Designing a minibinder against RraA

The target is the ribonuclease E activity regulator RraA from an unclassified Pseudomonas: MNTPTADLCDAHDAGQGQGELMILPGEWRWFGQERSFSGPVSTVETGGSNYHIRQALAEPGAGRVLLIDAQGDQRACIGENLALLARRNGWAGVVVRGNLRDAAQLKDISLGVVALGTWPARTENNEGGRRDVPVLLENRPILPGDVVCADEDGVLILRHR

The starting binder has 91 residues: MALRRLRRRFRRFARRGYPGYDPDEQYLIFEAMFDQAIYEYLLRLLRKRFPKDGDDDDDRRIRRLAERILRKIRKRYDPLARRLFEAFMRR

The two are predicted to dock like this:
Amino acid sequence: MNTPTADLCDAHDAGQGQGELMILPGEWRWFGQERSFSGPVSTVETGGSNYHIRQALAEPGAGRVLLIDAQGDQRACIGENLALLARRNGWAGVVVRGNLRDAAQLKDISLGVVALGTWPARTENNEGGRRDVPVLLENRPILPGDVVCADEDGVLILRHR
Amino acid sequence: MALRRLRRRFRRFARRGYPGYDPDEQYLIFEAMFDQAIYEYLLRLLRKRFPKDGDDDDDRRIRRLAERILRKIRKRYDPLARRLFEAFMRR
Repeated sequence: MNTPTADLCDAHDAGQGQGELMILPGEWRWFGQERSFSGPVSTVETGGSNYHIRQALAEPGAGRVLLIDAQGDQRACIGENLALLARRNGWAGVVVRGNLRDAAQLKDISLGVVALGTWPARTENNEGGRRDVPVLLENRPILPGDVVCADEDGVLILRHR
Repeated sequence: MALRRLRRRFRRFARRGYPGYDPDEQYLIFEAMFDQAIYEYLLRLLRKRFPKDGDDDDDRRIRRLAERILRKIRKRYDPLARRLFEAFMRR
């Protein structure tokens, strides 16, 4: 079902795509059972808290991908429990620009989970951050409703139009 | 067995008490744990019934089948999950 990210890049370079393609930089590490996933994106900026991650993942995912920007916070913003919630609620995956924890337990969860790293201590749980906002990457916004395509070669953001 | 692992995971979740999670959120997490336990049990049964040559495509198909079965049976065990959670939280 999922077109390889390399093929998407080749098609875009050949002028076959109608729209924008962005490659999210980073040395992405893979944690969940799904090594390929895609879906419409919803966004969270953590602001030092997992509050909005919890709120988003508790909603029906309907095949969406949650893009989390930890904004330089070293602390883990998601672990086993929230990944299980995401799977239960039908999210296709989670992309963490930051750290997560429970890496060993994530191996058993049927979900796409990519992150830049791990950290054993968690963020705050109290209200903080914001959701459904543009997330800036190298001065280009990632907008709610863009499409994430991810596999072992990388993470792409696609925008039609 | 799968039920013994669920009970252990449930006890650990309840004993920890995560600050900032209200009871509805705690139940949603418990429900997700319950689903995972059933999923893991289904995987064991399917892998035993459909022994494989170790091909990744075969394992992926087994995982997809387990997920489909899980979704079909979820309504039947949801009331049990709720009763177990409520009984524990009445303490």

The site spans helical target residues, including Arg54, Glu80, Leu84, Leu85, Arg87, Arg88 and Asp108, and loops bearing Gln33, Glu34, Ser110 and Asn125. The binder meets it mainly with its second helix, joined by the preceding loop and the third helix. All structures and verdicts here come from computation, and none from measured affinity.

What does glutamate in place of Asp78, on the binder's third helix, do?

Result: Predicted affinity is lower than for the starting design. Asp78 forms a salt bridge with the target's Arg88, whereas glutamate only grazes it. The charge is unchanged, so the extra carbon probably puts the carboxylate out of position. Aspartate stays.

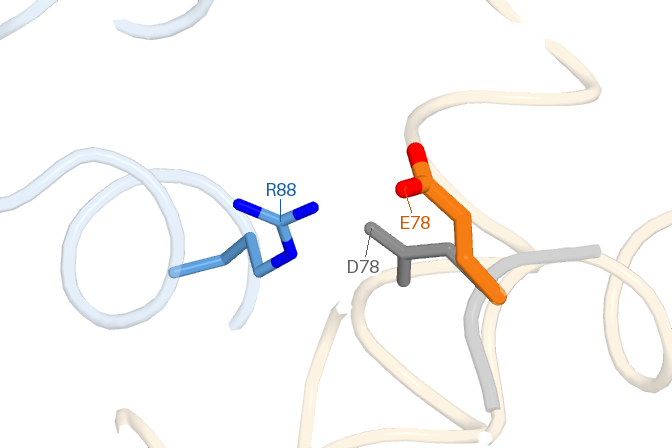
Glutamate in place of Asp78 beside Arg88, with the old side chain gray, the new one orange and target residues blue. Each close-up shows one of several predicted models, with close polar atoms joined by dashes; some don't hold up in repeat predictions, and the text doesn't count them.

How does the binder fare with isoleucine in place of Arg9, on its first helix?

Result: It is predicted to bind more weakly. Arg9 just brushes the target's Glu80, and isoleucine makes no lasting contact. The binder's Arg5 and Arg8 pair with Glu80 instead, but its Ile29 leaves target Leu85 and its Gln36 loses a hydrogen bond to target Arg87. A positive side chain here may help seat the binder. The starting design stands.

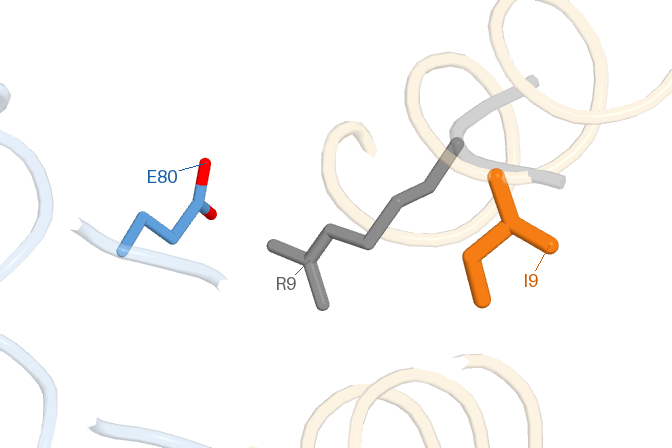
Isoleucine in place of Arg9, with the target's Glu80.

What about alanine in place of Glu67, on the third helix?

Result: The replacement is predicted to be neutral and is not kept. Glu67 hydrogen-bonds to the target's Ser110 but also lies near its similarly charged Glu34. Alanine gives up both the bond and the repulsion, which plausibly cancel.

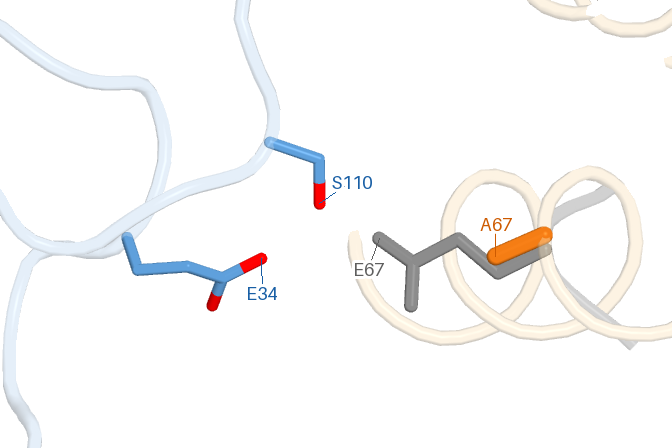
Alanine in place of Glu67, with the target's Glu34 and Ser110.

What follows from alanine in place of Leu28 together with leucine in place of Glu31, both on the second helix?

Result: Predicted affinity is higher, and this becomes the best design so far. Leu28 lightly touches the target's Ala58 and Leu85, and alanine still skims Leu85. Leu31 rests against target Arg88 as the glutamate did, without the salt bridge. Arginine's hydrocarbon stem can suit a nonpolar neighbor, and the binder's Asp35 and Asp78 already answer its charge. The binder's Arg74 also no longer lies close to the like charge of target Arg87. Neither replacement can be credited separately.

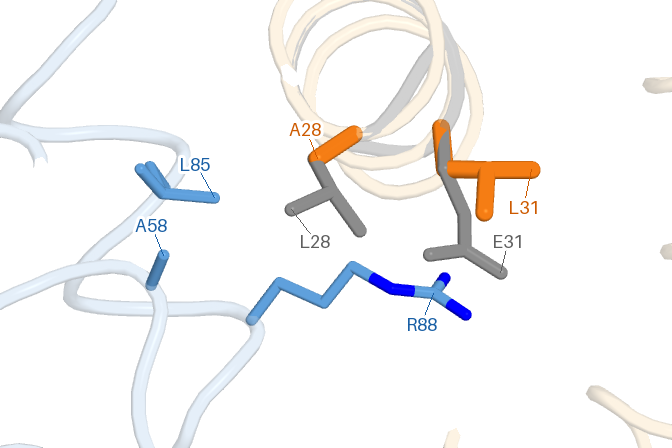
Alanine in place of Leu28 and leucine in place of Glu31, with the target's Ala58, Leu85 and Arg88.

With those carried forward, what does lysine in place of Arg9 do?

Result: It is predicted to be beneficial and joins the best design so far. In the preceding design Arg9 forms a salt bridge with the target's Glu80, and lysine preserves it. Meanwhile the binder's Arg12 loses its bridges to target Glu80 and Asp102, and its Phe13 leaves target Asn81. Positive charge seems to suit position 9, but the contacts do not explain lysine's advantage.

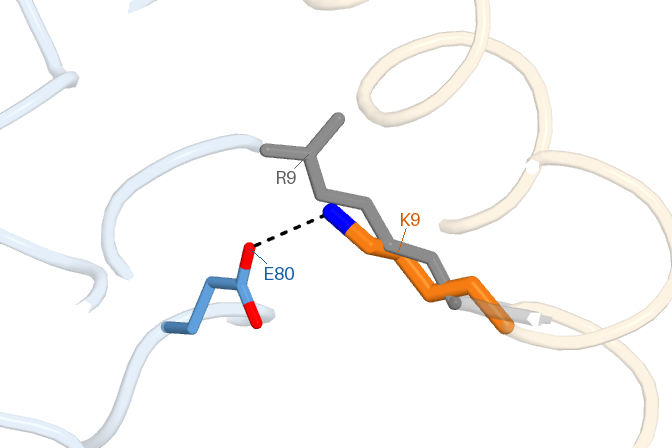
Lysine in place of Arg9, with the target's Glu80.

What happens with tryptophan in place of Ala32, on the second helix?

Result: The replacement is predicted to be strongly deleterious and is dropped. Ala32 nestles against the target's Leu84 and Arg88, and with tryptophan no reliable binding arrangement emerges. The likely reason is that the helices meet too closely here to admit a large ring.

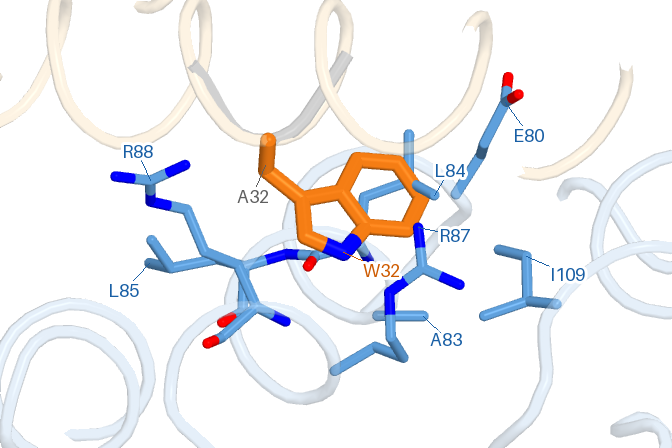
Tryptophan in place of Ala32, laid onto the earlier design's pose, with target residues including Leu84, Arg87 and Arg88.

And lysine in place of Gln26, on the same helix?

Result: This is predicted to be harmless, though no gain, so glutamine stays. Neither side chain keeps up a contact with the target, which probably leaves the new charge little to act on.

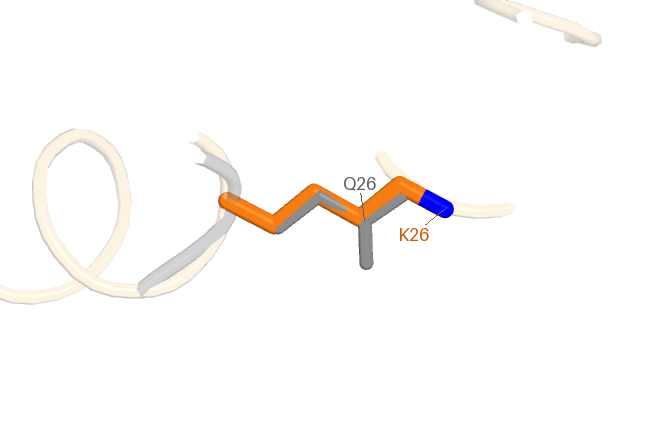
Lysine in place of Gln26, with no target residue near enough to be drawn.

What comes of glutamate in place of Asp35 along with arginine in place of Tyr39, both on the second helix?

Result: Predicted affinity is much lower, and the pair is discarded. Glu35 retains the aspartate's packing and salt bridge with the target's Arg88. Tyr39, however, hydrogen-bonds to target Gln33 and leans on Ser110, while arginine does neither and sits near the positive Arg87. The binder's Glu67 now pairs with Arg87, but its Gln36 loses that partner and its Arg64 loses a bridge to target Glu34. Suspicion falls on position 39, though this design cannot separate the two replacements.

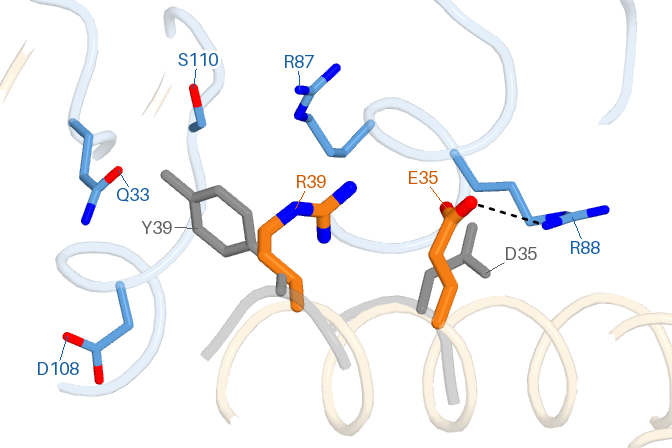
Glutamate in place of Asp35 and arginine in place of Tyr39, with the target's Gln33, Arg87, Arg88, Asp108 and Ser110.

How does aspartate in place of Glu25, on the second helix, turn out?

Result: The design is predicted to bind more weakly, so Glu25 remains. Both acids form a salt bridge with the target's Arg54, but only glutamate also hydrogen-bonds to Gln55. Aspartate is probably too short to serve both.

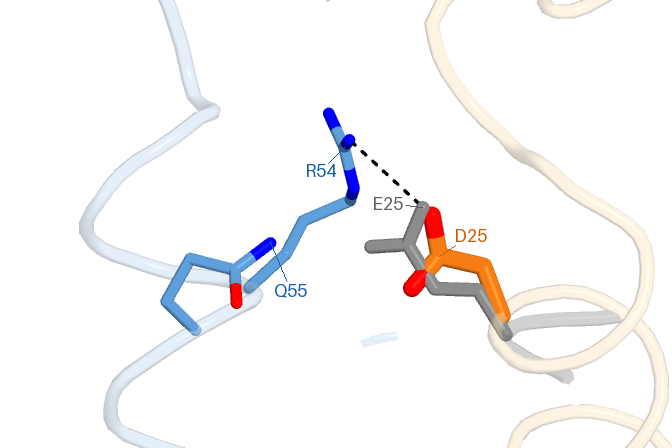
Aspartate in place of Glu25, with the target's Arg54 and Gln55.

What is the effect of isoleucine in place of Met33, further along that helix?

Result: It is predicted to be harmful and is not adopted. Both residues make only glancing contact with the target's Asn81 and Leu84, so the contacts offer no explanation. Isoleucine's branching near the backbone may fit the helix less well.

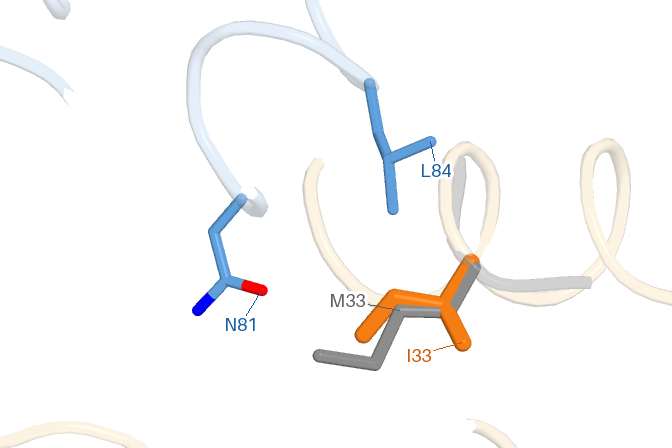
Isoleucine in place of Met33, with the target's Asn81 and Leu84.

What about histidine in place of Gln36, on the second helix, with lysine in place of Arg63, on the third?

Result: Predicted affinity is lower, and neither is kept. Gln36 lies against the target's Leu84 and hydrogen-bonds to Arg87 and the backbone of Asp108. Histidine keeps only the packing. Position 63 touches the target faintly either way. The binder's Pro19, Ala32 and Tyr39 also lose contacts with target Asn125, Arg88 and Gln33, respectively. The missing bonds at position 36 are a plausible cause, though not an isolated one.

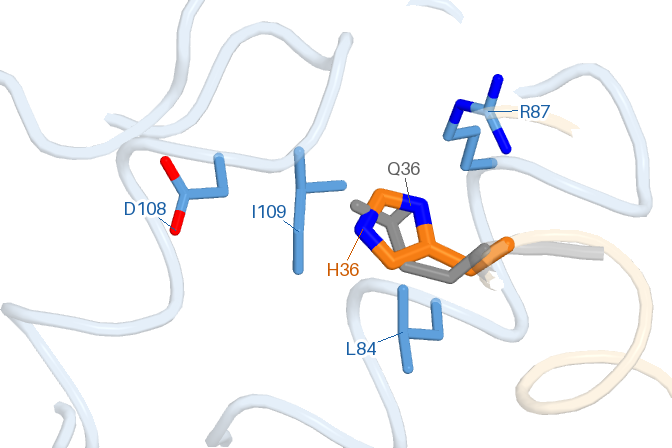
Histidine in place of Gln36, with the target's Leu84, Arg87, Asp108 and Ile109.

What does arginine in place of Tyr39 do alone?

Result: The design is predicted to bind far more weakly, and tyrosine stays. The binder shifts, and Arg39 settles against the target's Gln71, bonding to its backbone. The binder's Pro19, Gln36 and Arg64 lose their links to target Asn125, Arg87 and Glu34, respectively. This replacement therefore suffices for a large predicted loss without any change at position 35.

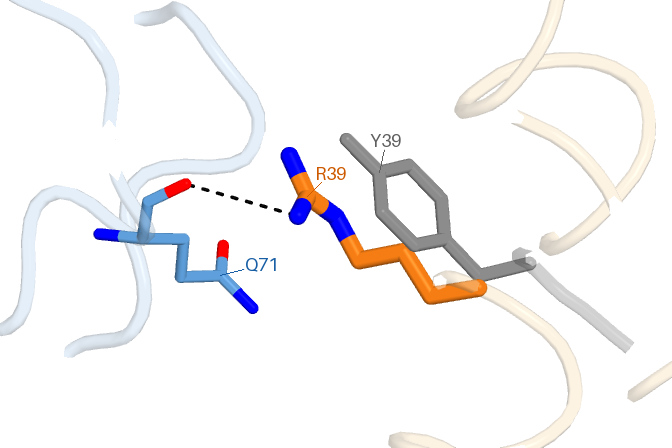
Arginine in place of Tyr39, the old binder laid onto the new pose, with the target's Gln71.

What happens with threonine in place of Gln36?

Result: Predicted affinity falls steeply, so glutamine is retained. Threonine still hydrogen-bonds to the target's Arg87 but reaches neither Leu84 nor the Asp108 backbone. The binder's Ala32 and Tyr39 again lose target Arg88 and Gln33. A bond to Arg87 is apparently not enough.

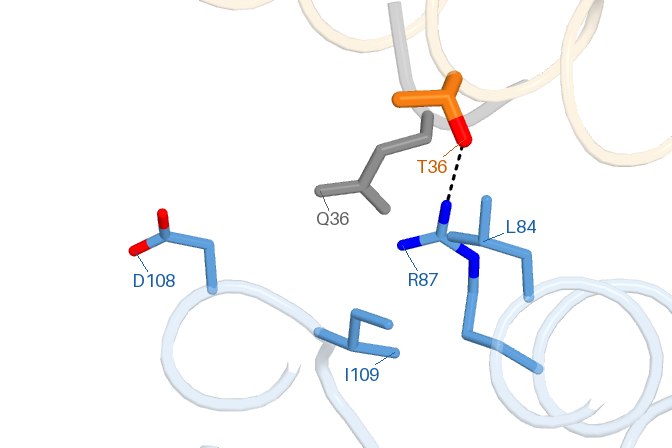
Threonine in place of Gln36, with the target's Leu84, Arg87, Asp108 and Ile109.

How does glutamate in place of Gln36 fare alongside asparagine in place of Arg74, on the third helix?

Result: The combination is predicted to be very harmful and is set aside. Glu36 packs against the target's Leu84 and forms a salt bridge with Arg87, but lacks glutamine's amide to donate a hydrogen bond to the Asp108 backbone. Asn74 removes a like charge beside target Arg88, along with most of the packing there. Either replacement could contribute, yet every variant at position 36 loses the Asp108 bond, suggesting that it matters.

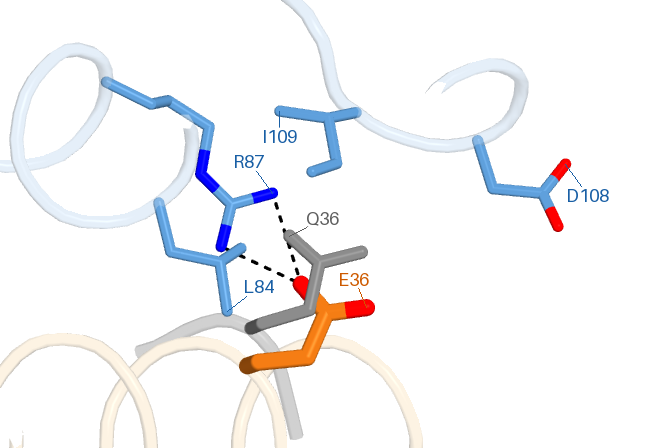
Glutamate in place of Gln36, with the target's Leu84, Arg87, Asp108 and Ile109.

What about arginine in place of Tyr39 with glutamate in place of Arg68, on the third helix?

Result: Predicted affinity is far lower, and the best design so far stands. Position 68 has no stable target contact either way, while Arg39 presses against the similarly charged target Arg87. New links, including binder Arg16 to target Asp102, apparently cannot compensate. Every design with Arg39 loses the tyrosine's contacts and the bonds from binder Gln36 to target Arg87 and binder Arg64 to target Glu34, so tyrosine likely holds this region in register.

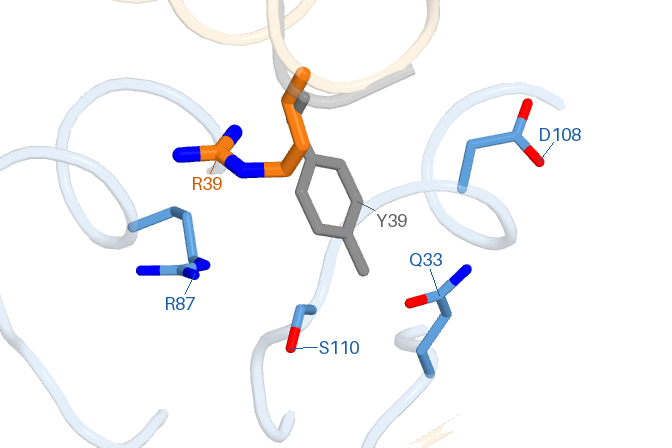
Arginine in place of Tyr39, with the target's Gln33, Arg87, Asp108 and Ser110.

The best design overall has lysine in place of Arg9, alanine in place of Leu28 and leucine in place of Glu31. It is predicted to bind more tightly than the start, through a confidently modelled interface.

Its sequence is: MALRRLRRKFRRFARRGYPGYDPDEQYAIFLAMFDQAIYEYLLRLLRKRFPKDGDDDDDRRIRRLAERILRKIRKRYDPLARRLFEAFMRR

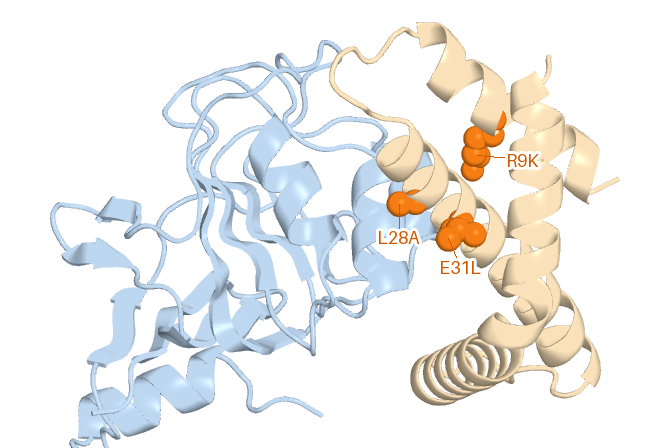
The whole final complex, target pale blue and binder pale orange, with side chains that differ from the start as orange spheres.

What, then, does this target want? The predictions favor a close-fitting second helix on the binder: small Ala32 against target Leu84 and Arg88, Ile29 over Asn81 and Leu85, Gln36 bonding to both Arg87 and the Asp108 backbone, and Tyr39 meeting Gln33 and Ser110. They favor acids of suitable length, with Glu25 reaching target Arg54 and Gln55, and Asp78 joining Asp35 at Arg88. Lys9 opposite target Glu80 is preferred, as is the pairing of Ala28 with Leu31.

They argue against bulk at binder position 32, arginine at 39, isoleucine at 9 or 33, and trading away the amide at 36. Positions 26 and 67 tolerate the replacements tried. Keeping a side chain's charge does not by itself preserve predicted affinity, since its reach and hydrogen bonding must also fit the target.